# Nanobody design against a nuclear transport factor 2 family protein

Target sequence: MDLVEQAKGYYRAYERHDRGFMEENLRPDFTFTSPFDDHIDRDAWWKRCWPKEPLHQKFDFVTVMQDGARVFVAYECTMHIPNATHPDAHFRNAELLTFEDGKLKSVEVFFGDPPRGLTRHEFAVQSGAA

Starting nanobody, numbered sequentially along the chain: EVQLVESGGGLVQAGGSLRLSCVASGITIRDSSLAWYRQPPGNERDWVATILNDITFYADSVKGRFTVSRDNAKNTLYLQMNSLEPEDTATYYCWDISRGIWGQGTLVTVSS

Backbone model:
């Protein structure tokens, strides 16, 4: 199984607001972890993490490497949030995606620096993650 | 200013061991996502190992021979290299994944 392509698909779904991809490719017991969220379940993830209109994201992969059922991803993201105080943000994160039975079991996010001109908290608020 | 400084490279016989160090300043190693890469002479940089918190990943070519670790008190990332082979000859770089910062590298030469 080519988990690198599946991992990239997860980010493309964010870009396209493709809820169907996530419904088909996340496990029912999917969990999401970040500095703000500790193993939140799929329902909580939809509410807190899924991009809300009119947010737009573009992901540029720096590296995507597979080790067994785990894929680590480093990306740069350009995020545009119309009507936010700071509507344009550019940032980098590392993430660990773990797969089970061909579907995404978990994501853990390791933040890079917040976008220039924003604190971590300010960015979380304007992007809907806090 | 964020800096990463590698050390510990040198000449070693095949089958030998070396431990590389990457000392960080301007960042806290404990909170960083870090990797080792290597660049063999005349080739591109190849991924070697990654550490995300306490989770480690290795390229197939080094699994079982190399171990990545960190010492938070010394703000230092380590790469323990055992059972070295001539194919391990390269300049080894420490990389802060989250900030995109590279060290200057340390040369490892493995002779037969």
């Amino acid at each position: 199984m080519d988990l690198v392509e599946q991992a990239k698909g997860y980010y493309r779904a964010y870009e396209r607001h493709d809820r169907g991809f996530m419904e088909e490719n996340l496990r029912p017991d999917f969990t999401f972890t970040s500095p703000f969220d500790d193993h939140i379940d799929r329902d909580a993830w939809w509410k807190r993490c899924w991009p809300k209109e009119p947010l737009h994201q573009k992901f540029d992969f720096v590296t995507v490497m597979q080790d067994g059922a785990r894929v680590f991803v480093a990306y740069e993201c350009t995020m545009h949030i119309p009507n936010a105080t700071h509507p344009d943000a550019h940032f980098r994160n590392a993430e660990l995606l773990t797969f089970e039975d061909g579907k995404l079991k978990s994501v853990e996010v390791f933040f890079g620096d917040p976008p220039r001109g924003l604190t971590r908290h300010e960015f979380a608020v304007q992007s809907g993650a806090a | 200013e964020v800096q990463l400084v590698e050390s510990g490279g040198g000449l070693v016989q095949a089958g030998g061991s070396l431990r590389l160090s990457c000392v960080a300043s301007g960042i806290t190693i404990r909170d960083s996502s870090l990797a080792w890469y290597r660049q063999p002479p005349g080739n591109e940089r190849d991924w070697v190992a990654t550490i995300l918190n306490d989770i480690t990943f290795y390229a197939d070519s080094v699994k079982g021979r190399f171990t990545v670790s960190r010492d938070n008190a010394k703000n230092t990332l380590y790469l323990q290299m055992n059972s070295l082979e001539p194919e391990d000859t390269a300049t080894y770089y420490c990389w802060d994944i989250s900030r995109g910062i590279w060290g200057q590298g340390t040369l490892v030469t493995v002779s037969s």

All structures and outcomes described here are model predictions, not experimental results.

## The CDR2 and CDR3 loops

Trial 1 introduced L52I and T56D in the binder's CDR2 and W95F in its CDR3, and predicted binding was reduced. Neither the variant nor the starting design could be placed reliably on the target, so contacts could not explain the difference. The starting design remained the template, meaning the best design so far, on which each trial was built and against which it was judged.

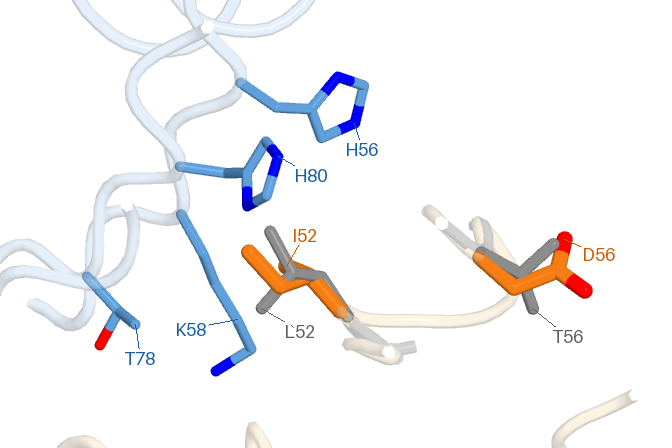
L52I and T56D near target H56, K58, T78 and H80, with the old binder laid onto the new pose (old side chains gray, new ones orange, target residues blue). Here and below, any dashes link polar atoms that lie close in one sampled model; a bond that most other predictions lack is treated as absent in the text.

In trial 2, N53G and G100N together improved predicted binding. The binder now had a defined position, with G53 grazing target F110 and N100 resting against target R92. Glycine may have eased the CDR2 turn, and asparagine offered the arginine a polar neighbor, but their effects were not separated. Both mutations entered the template.

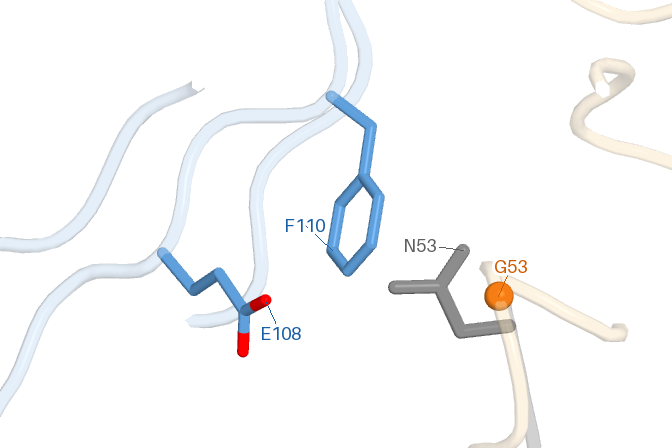
N53G beside target E108 and F110.

## CDR2 and the target surface from D67 to F110

Trial 3 made the single mutation F57L, and predicted affinity increased greatly. The binder's phenylalanine had touched target D67, R70, F72 and L96, and leucine kept all of these except F72. The gain therefore probably came from fit, with a smaller, nonplanar hydrophobic side chain sitting more comfortably against these strands than the ring. L57 was carried forward.

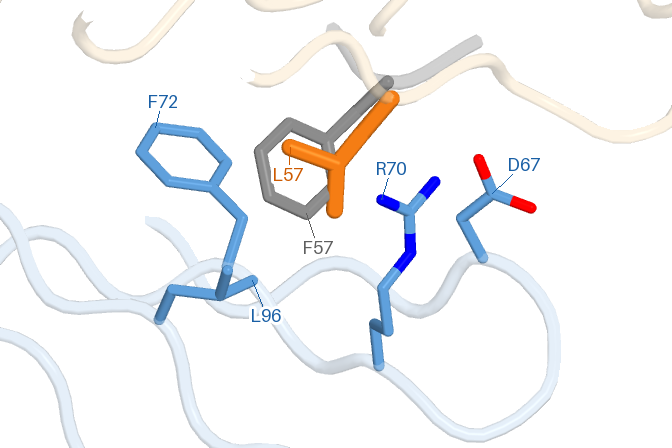
F57L among target D67, R70, F72 and L96.

With Y58Q in trial 4, predicted binding was essentially unchanged. Both residues formed a backbone hydrogen bond to target D67, which would explain why the side chain mattered little. The template kept Y58.

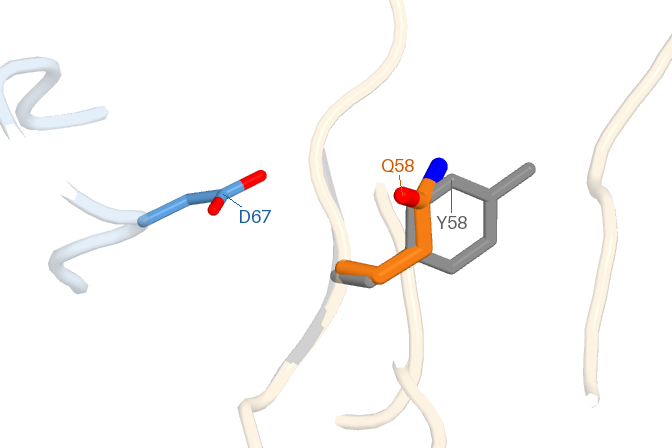
Y58Q next to target D67.

Trial 5 combined L57Q with the CDR3 mutation R99H and was predicted to weaken binding sharply. In the template, L57 lay against target D67, R70 and L96, and R99 formed a salt bridge with target D113; the variant had no dependable placement. A polar amide at 57 or the loss of a full positive charge at 99 could each have been responsible.

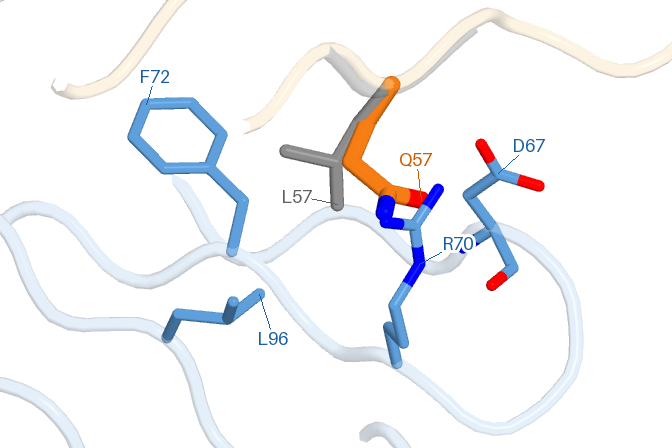
L57Q with target D67, R70, F72 and L96, the variant laid onto the earlier design's pose.

G53L and N100A, paired in trial 6, reduced predicted binding. Leucine made fuller contact with target F110 than glycine had, while alanine scarcely reached target R92. Either the thinner R92 contact outweighed the added packing or the loop preferred glycine's flexibility; the pair could not distinguish these possibilities.

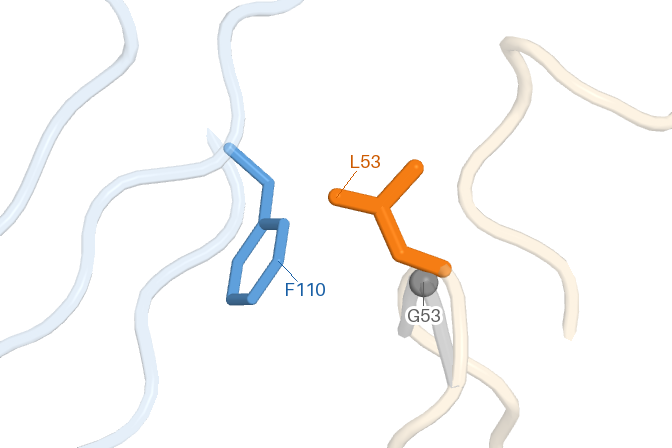
G53L beside target F110.

Trial 7 brought together L52M, I55L and L57F, and predicted affinity decreased steeply. The template's L52 had covered target F72 and F110, and its I55 and L57 had both met target L96, but the variant's position was uncertain. Undoing the favorable mutation of trial 3 was a likely contributor, although the other two may have added to the loss.

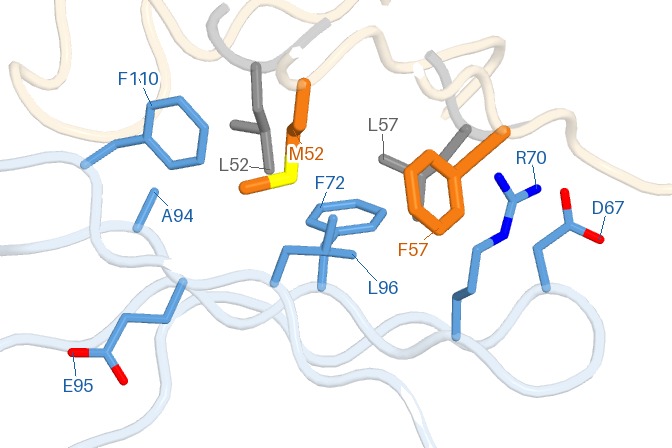
L52M and L57F with target D67, R70, F72, A94, E95, L96 and F110.

L52I alone, in trial 8, was predicted to weaken binding. Isoleucine stayed on target F110 but left F72 for A94, E95 and L96. Binder I55 gained a contact with target R70, while binder T56 lost its backbone hydrogen bond to that residue. Branching closer to the backbone seemed to shift CDR2 unfavorably, even though size and hydrophobicity were similar.

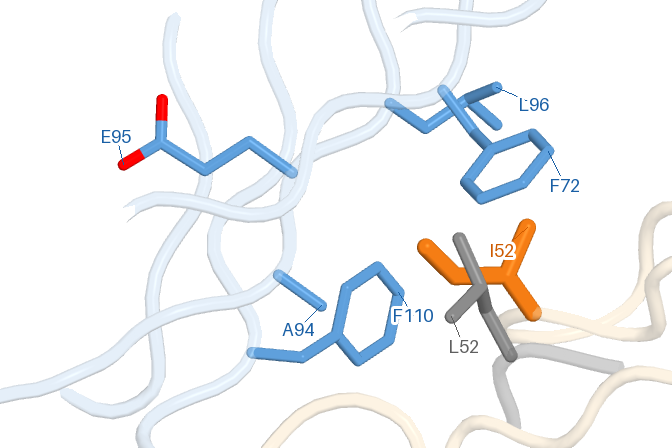
L52I among target F72, A94, E95, L96 and F110.

## CDR3 and the strands around target T63 and R92

Trial 9 tested W95H, which greatly reduced predicted binding. The binder's tryptophan had lain across target V62 and T63, whereas histidine held no consistent contact with the target. The smaller, more polar ring apparently could not replace the broad indole surface.

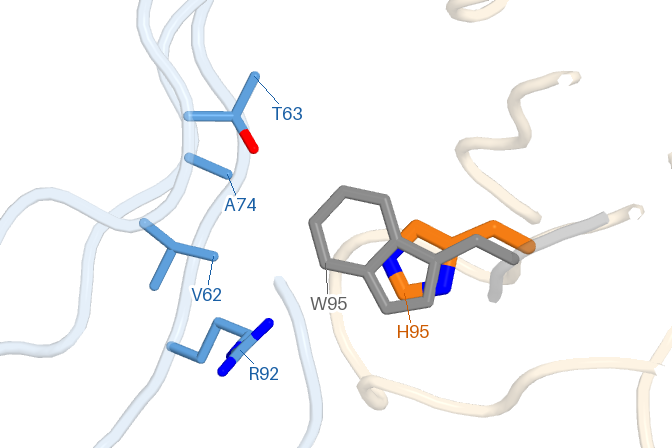
W95H near target V62, T63, A74 and R92.

In trial 10, L52S, I55V and S98M together increased predicted affinity. The smaller CDR2 residues preserved their predecessors' contacts, S52 with target F72 and F110 and V55 with target L96. Where S98 had only brushed target R92, F111 and G112, the long, flexible methionine settled against all three and also reached N93, A94 and F110.

Elsewhere, binder Y37 and T50 gained contact with target M65, and binder L57 picked up target F72 as binder I97 lost it. M98 showed the largest change in contacts, but this trial could not assign credit to one mutation. All three joined the template.

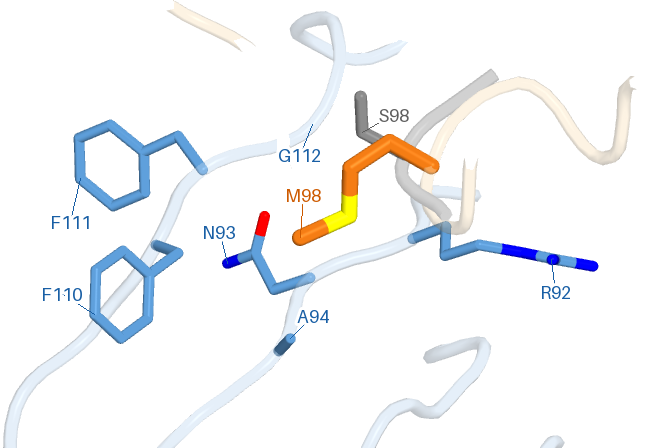
S98M with target R92, N93, A94, F110, F111 and G112.

Trial 11 paired I97Y with M98L, and predicted binding was much reduced. Tyrosine kept the backbone hydrogen bond to target R92 and added contacts with T63, F72 and A74. Leucine, however, lacked methionine's contacts with target R92 and F110, and binder Y37 and T50 came away from target M65. The bulkier ring, the shorter reach at 98, or both may have unseated the binder.

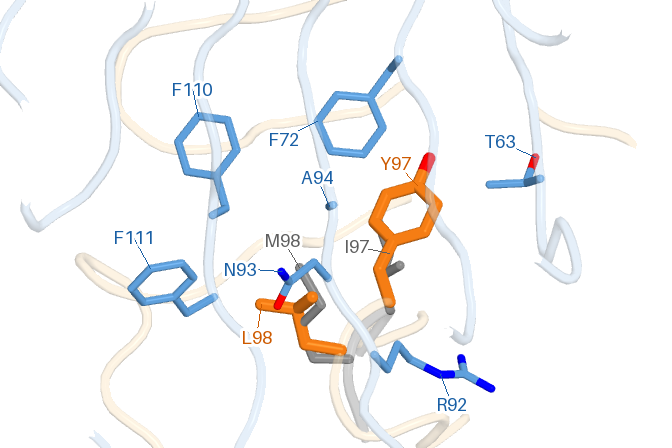
I97Y and M98L with target T63, F72, R92, N93, A94, F110 and F111.

M98E, the only mutation in trial 12, caused a large decrease in predicted affinity. Of the target patch that methionine had covered, glutamate touched only G112, and binder Y37 and T50 again lost target M65. Despite the nearby positive charge of target R92, the site appeared to prefer a nonpolar chain, perhaps because a carboxylate is costly to remove from water.

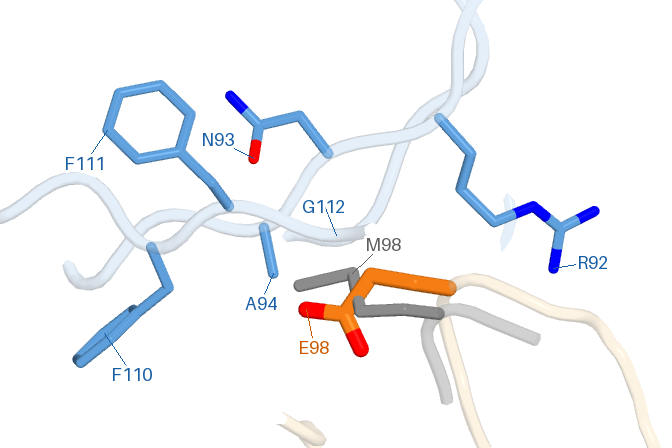
M98E with target R92, N93, A94, F110, F111 and G112.

## CDR2 around target L96

Trial 13 introduced V55W and left predicted binding about the same. Tryptophan kept valine's contact with target L96, reached R70 and formed a hydrogen bond to E108, while binder L57 lost target F72. The position seemed to have room for a large residue without profiting from it, and V55 stayed.

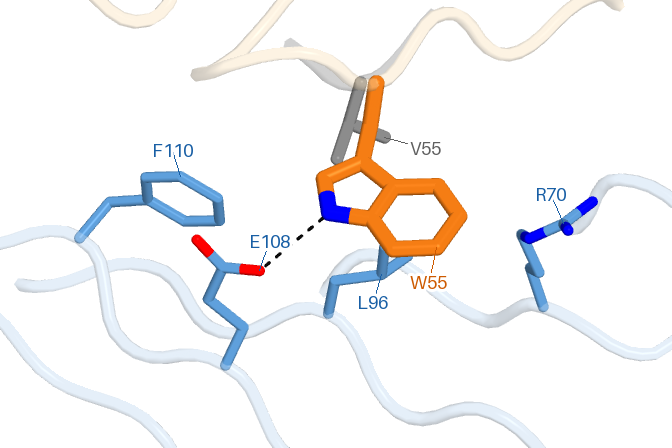
V55W near target R70, L96, E108 and F110.

S52F in trial 14 was predicted to weaken binding severely. Phenylalanine added target L96 to serine's contacts with F72 and F110, and binder I97 regained target F72. However, binder Y37 and T50 lost target M65, and binder W47 lost target Q66. The ring may have acted as a wedge, making local contacts while lifting the framework away.

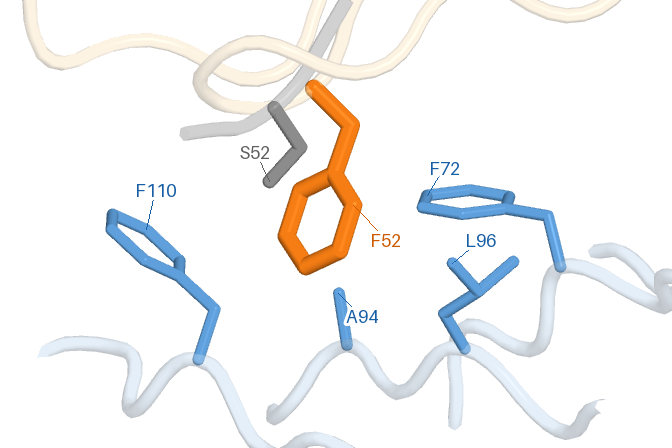
S52F among target F72, A94, L96 and F110.

## Across the sheet, from target M65 to G112

Trial 15 combined A35F in CDR1 with L57I and M98W, and predicted affinity fell markedly. F35 traded alanine's faint contact with target M65 for T63 and F72, I57 gave up target R70 and L96, and W98 missed target F110. Binder I97 reached target V62 and binder R99 formed a salt bridge with target D113. Meanwhile, framework Y37 lost both its hydrogen bond to target T63 and its M65 contact, and W47 left target Q66. Added bulk may have displaced the framework, though no single mutation could be blamed.

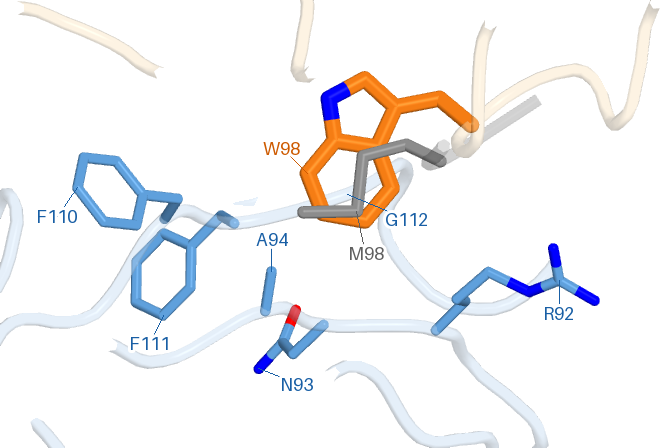
M98W with target R92, N93, A94, F110, F111 and G112.

With S52F and M98S in trial 16, predicted binding was strongly reduced. F52 spread onto target E95 and L96 as well as F72 and F110, while S98 only skimmed target R92 and G112. Binder Y37 and T50 lost target M65. Because S52F had been very unfavorable alone, the cost of removing methionine remained unclear.

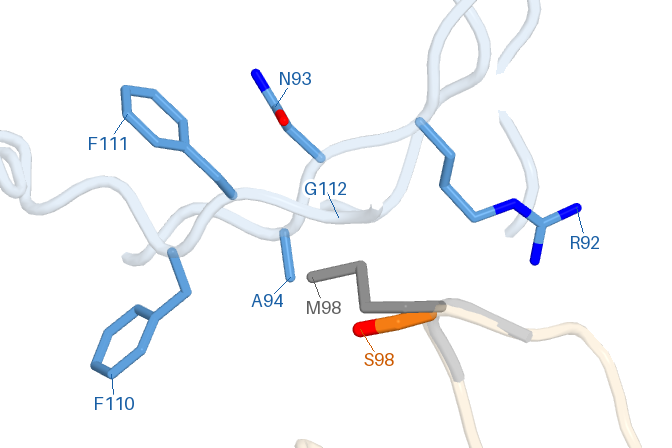
M98S with target R92, N93, A94, F110, F111 and G112.

Trial 17 tested A35F by itself, and predicted affinity decreased. The ring again met target T63 and F72 in place of alanine's light touch on M65, and binder I97 gained target V62 and A74. In exchange, binder Y37 and T50 lost target M65 and binder W95 lost target T63, suggesting that the ring crowded out its neighbors. The template kept A35.

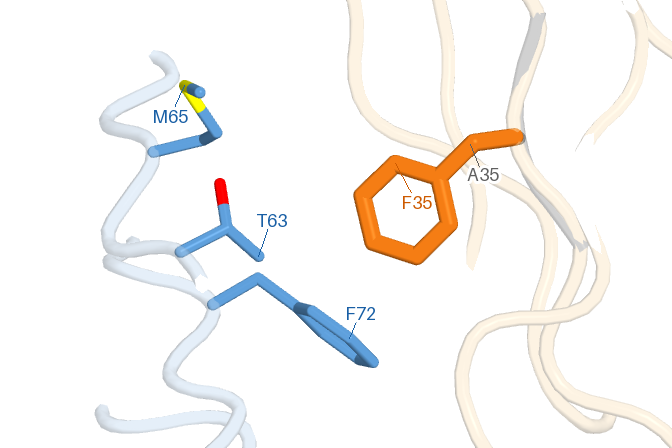
A35F near target T63, M65 and F72.

## The whole interface

The best design was the one from trial 10, carrying L52S, N53G, I55V, F57L, S98M and G100N. Its predicted binding was greatly improved over the start, and its interface was modelled with confidence.

Final sequence: EVQLVESGGGLVQAGGSLRLSCVASGITIRDSSLAWYRQPPGNERDWVATISGDVTLYADSVKGRFTVSRDNAKNTLYLQMNSLEPEDTATYYCWDIMRNIWGQGTLVTVSS

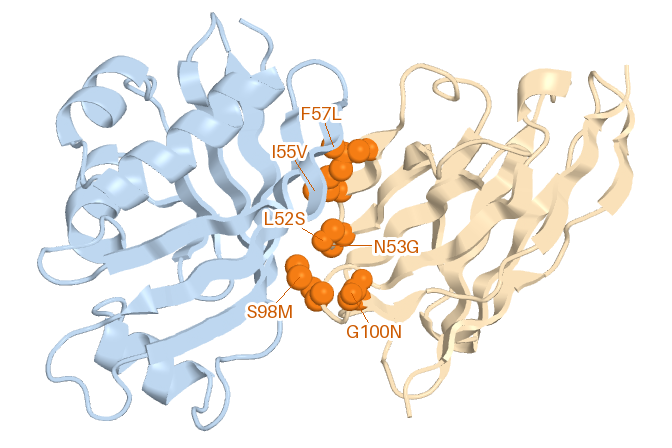
The final complex, with the target pale blue, the binder pale orange and side chains that differ from the start as orange spheres.

The predictions favored a binder that covered the target's strands with closely fitting, largely nonpolar side chains. In CDR3, that meant tryptophan at 95 over target V62 and T63, and flexible methionine at 98 across target R92–A94 and F110–G112, with N100 beside target R92. In CDR2, it meant leucine at 57 against target D67, R70, F72 and L96. A small residue sufficed at binder position 52, while 55 accepted valine or tryptophan and 58 accepted tyrosine or glutamine.

Polar contacts completed the modelled interface. Binder T56, Y58 and I97 made backbone hydrogen bonds to target R70, D67 and R92, respectively. In the framework, Y37 hydrogen-bonded to target T63 and K63 formed a salt bridge with target D67.

The predictions disfavored phenylalanine at binder positions 35, 52 and 57, isoleucine at 52, histidine at 95 and glutamate at 98. They also argued against adding local contacts at the expense of those that binder Y37 and T50 made with target M65: every variant that lost either had reduced predicted binding.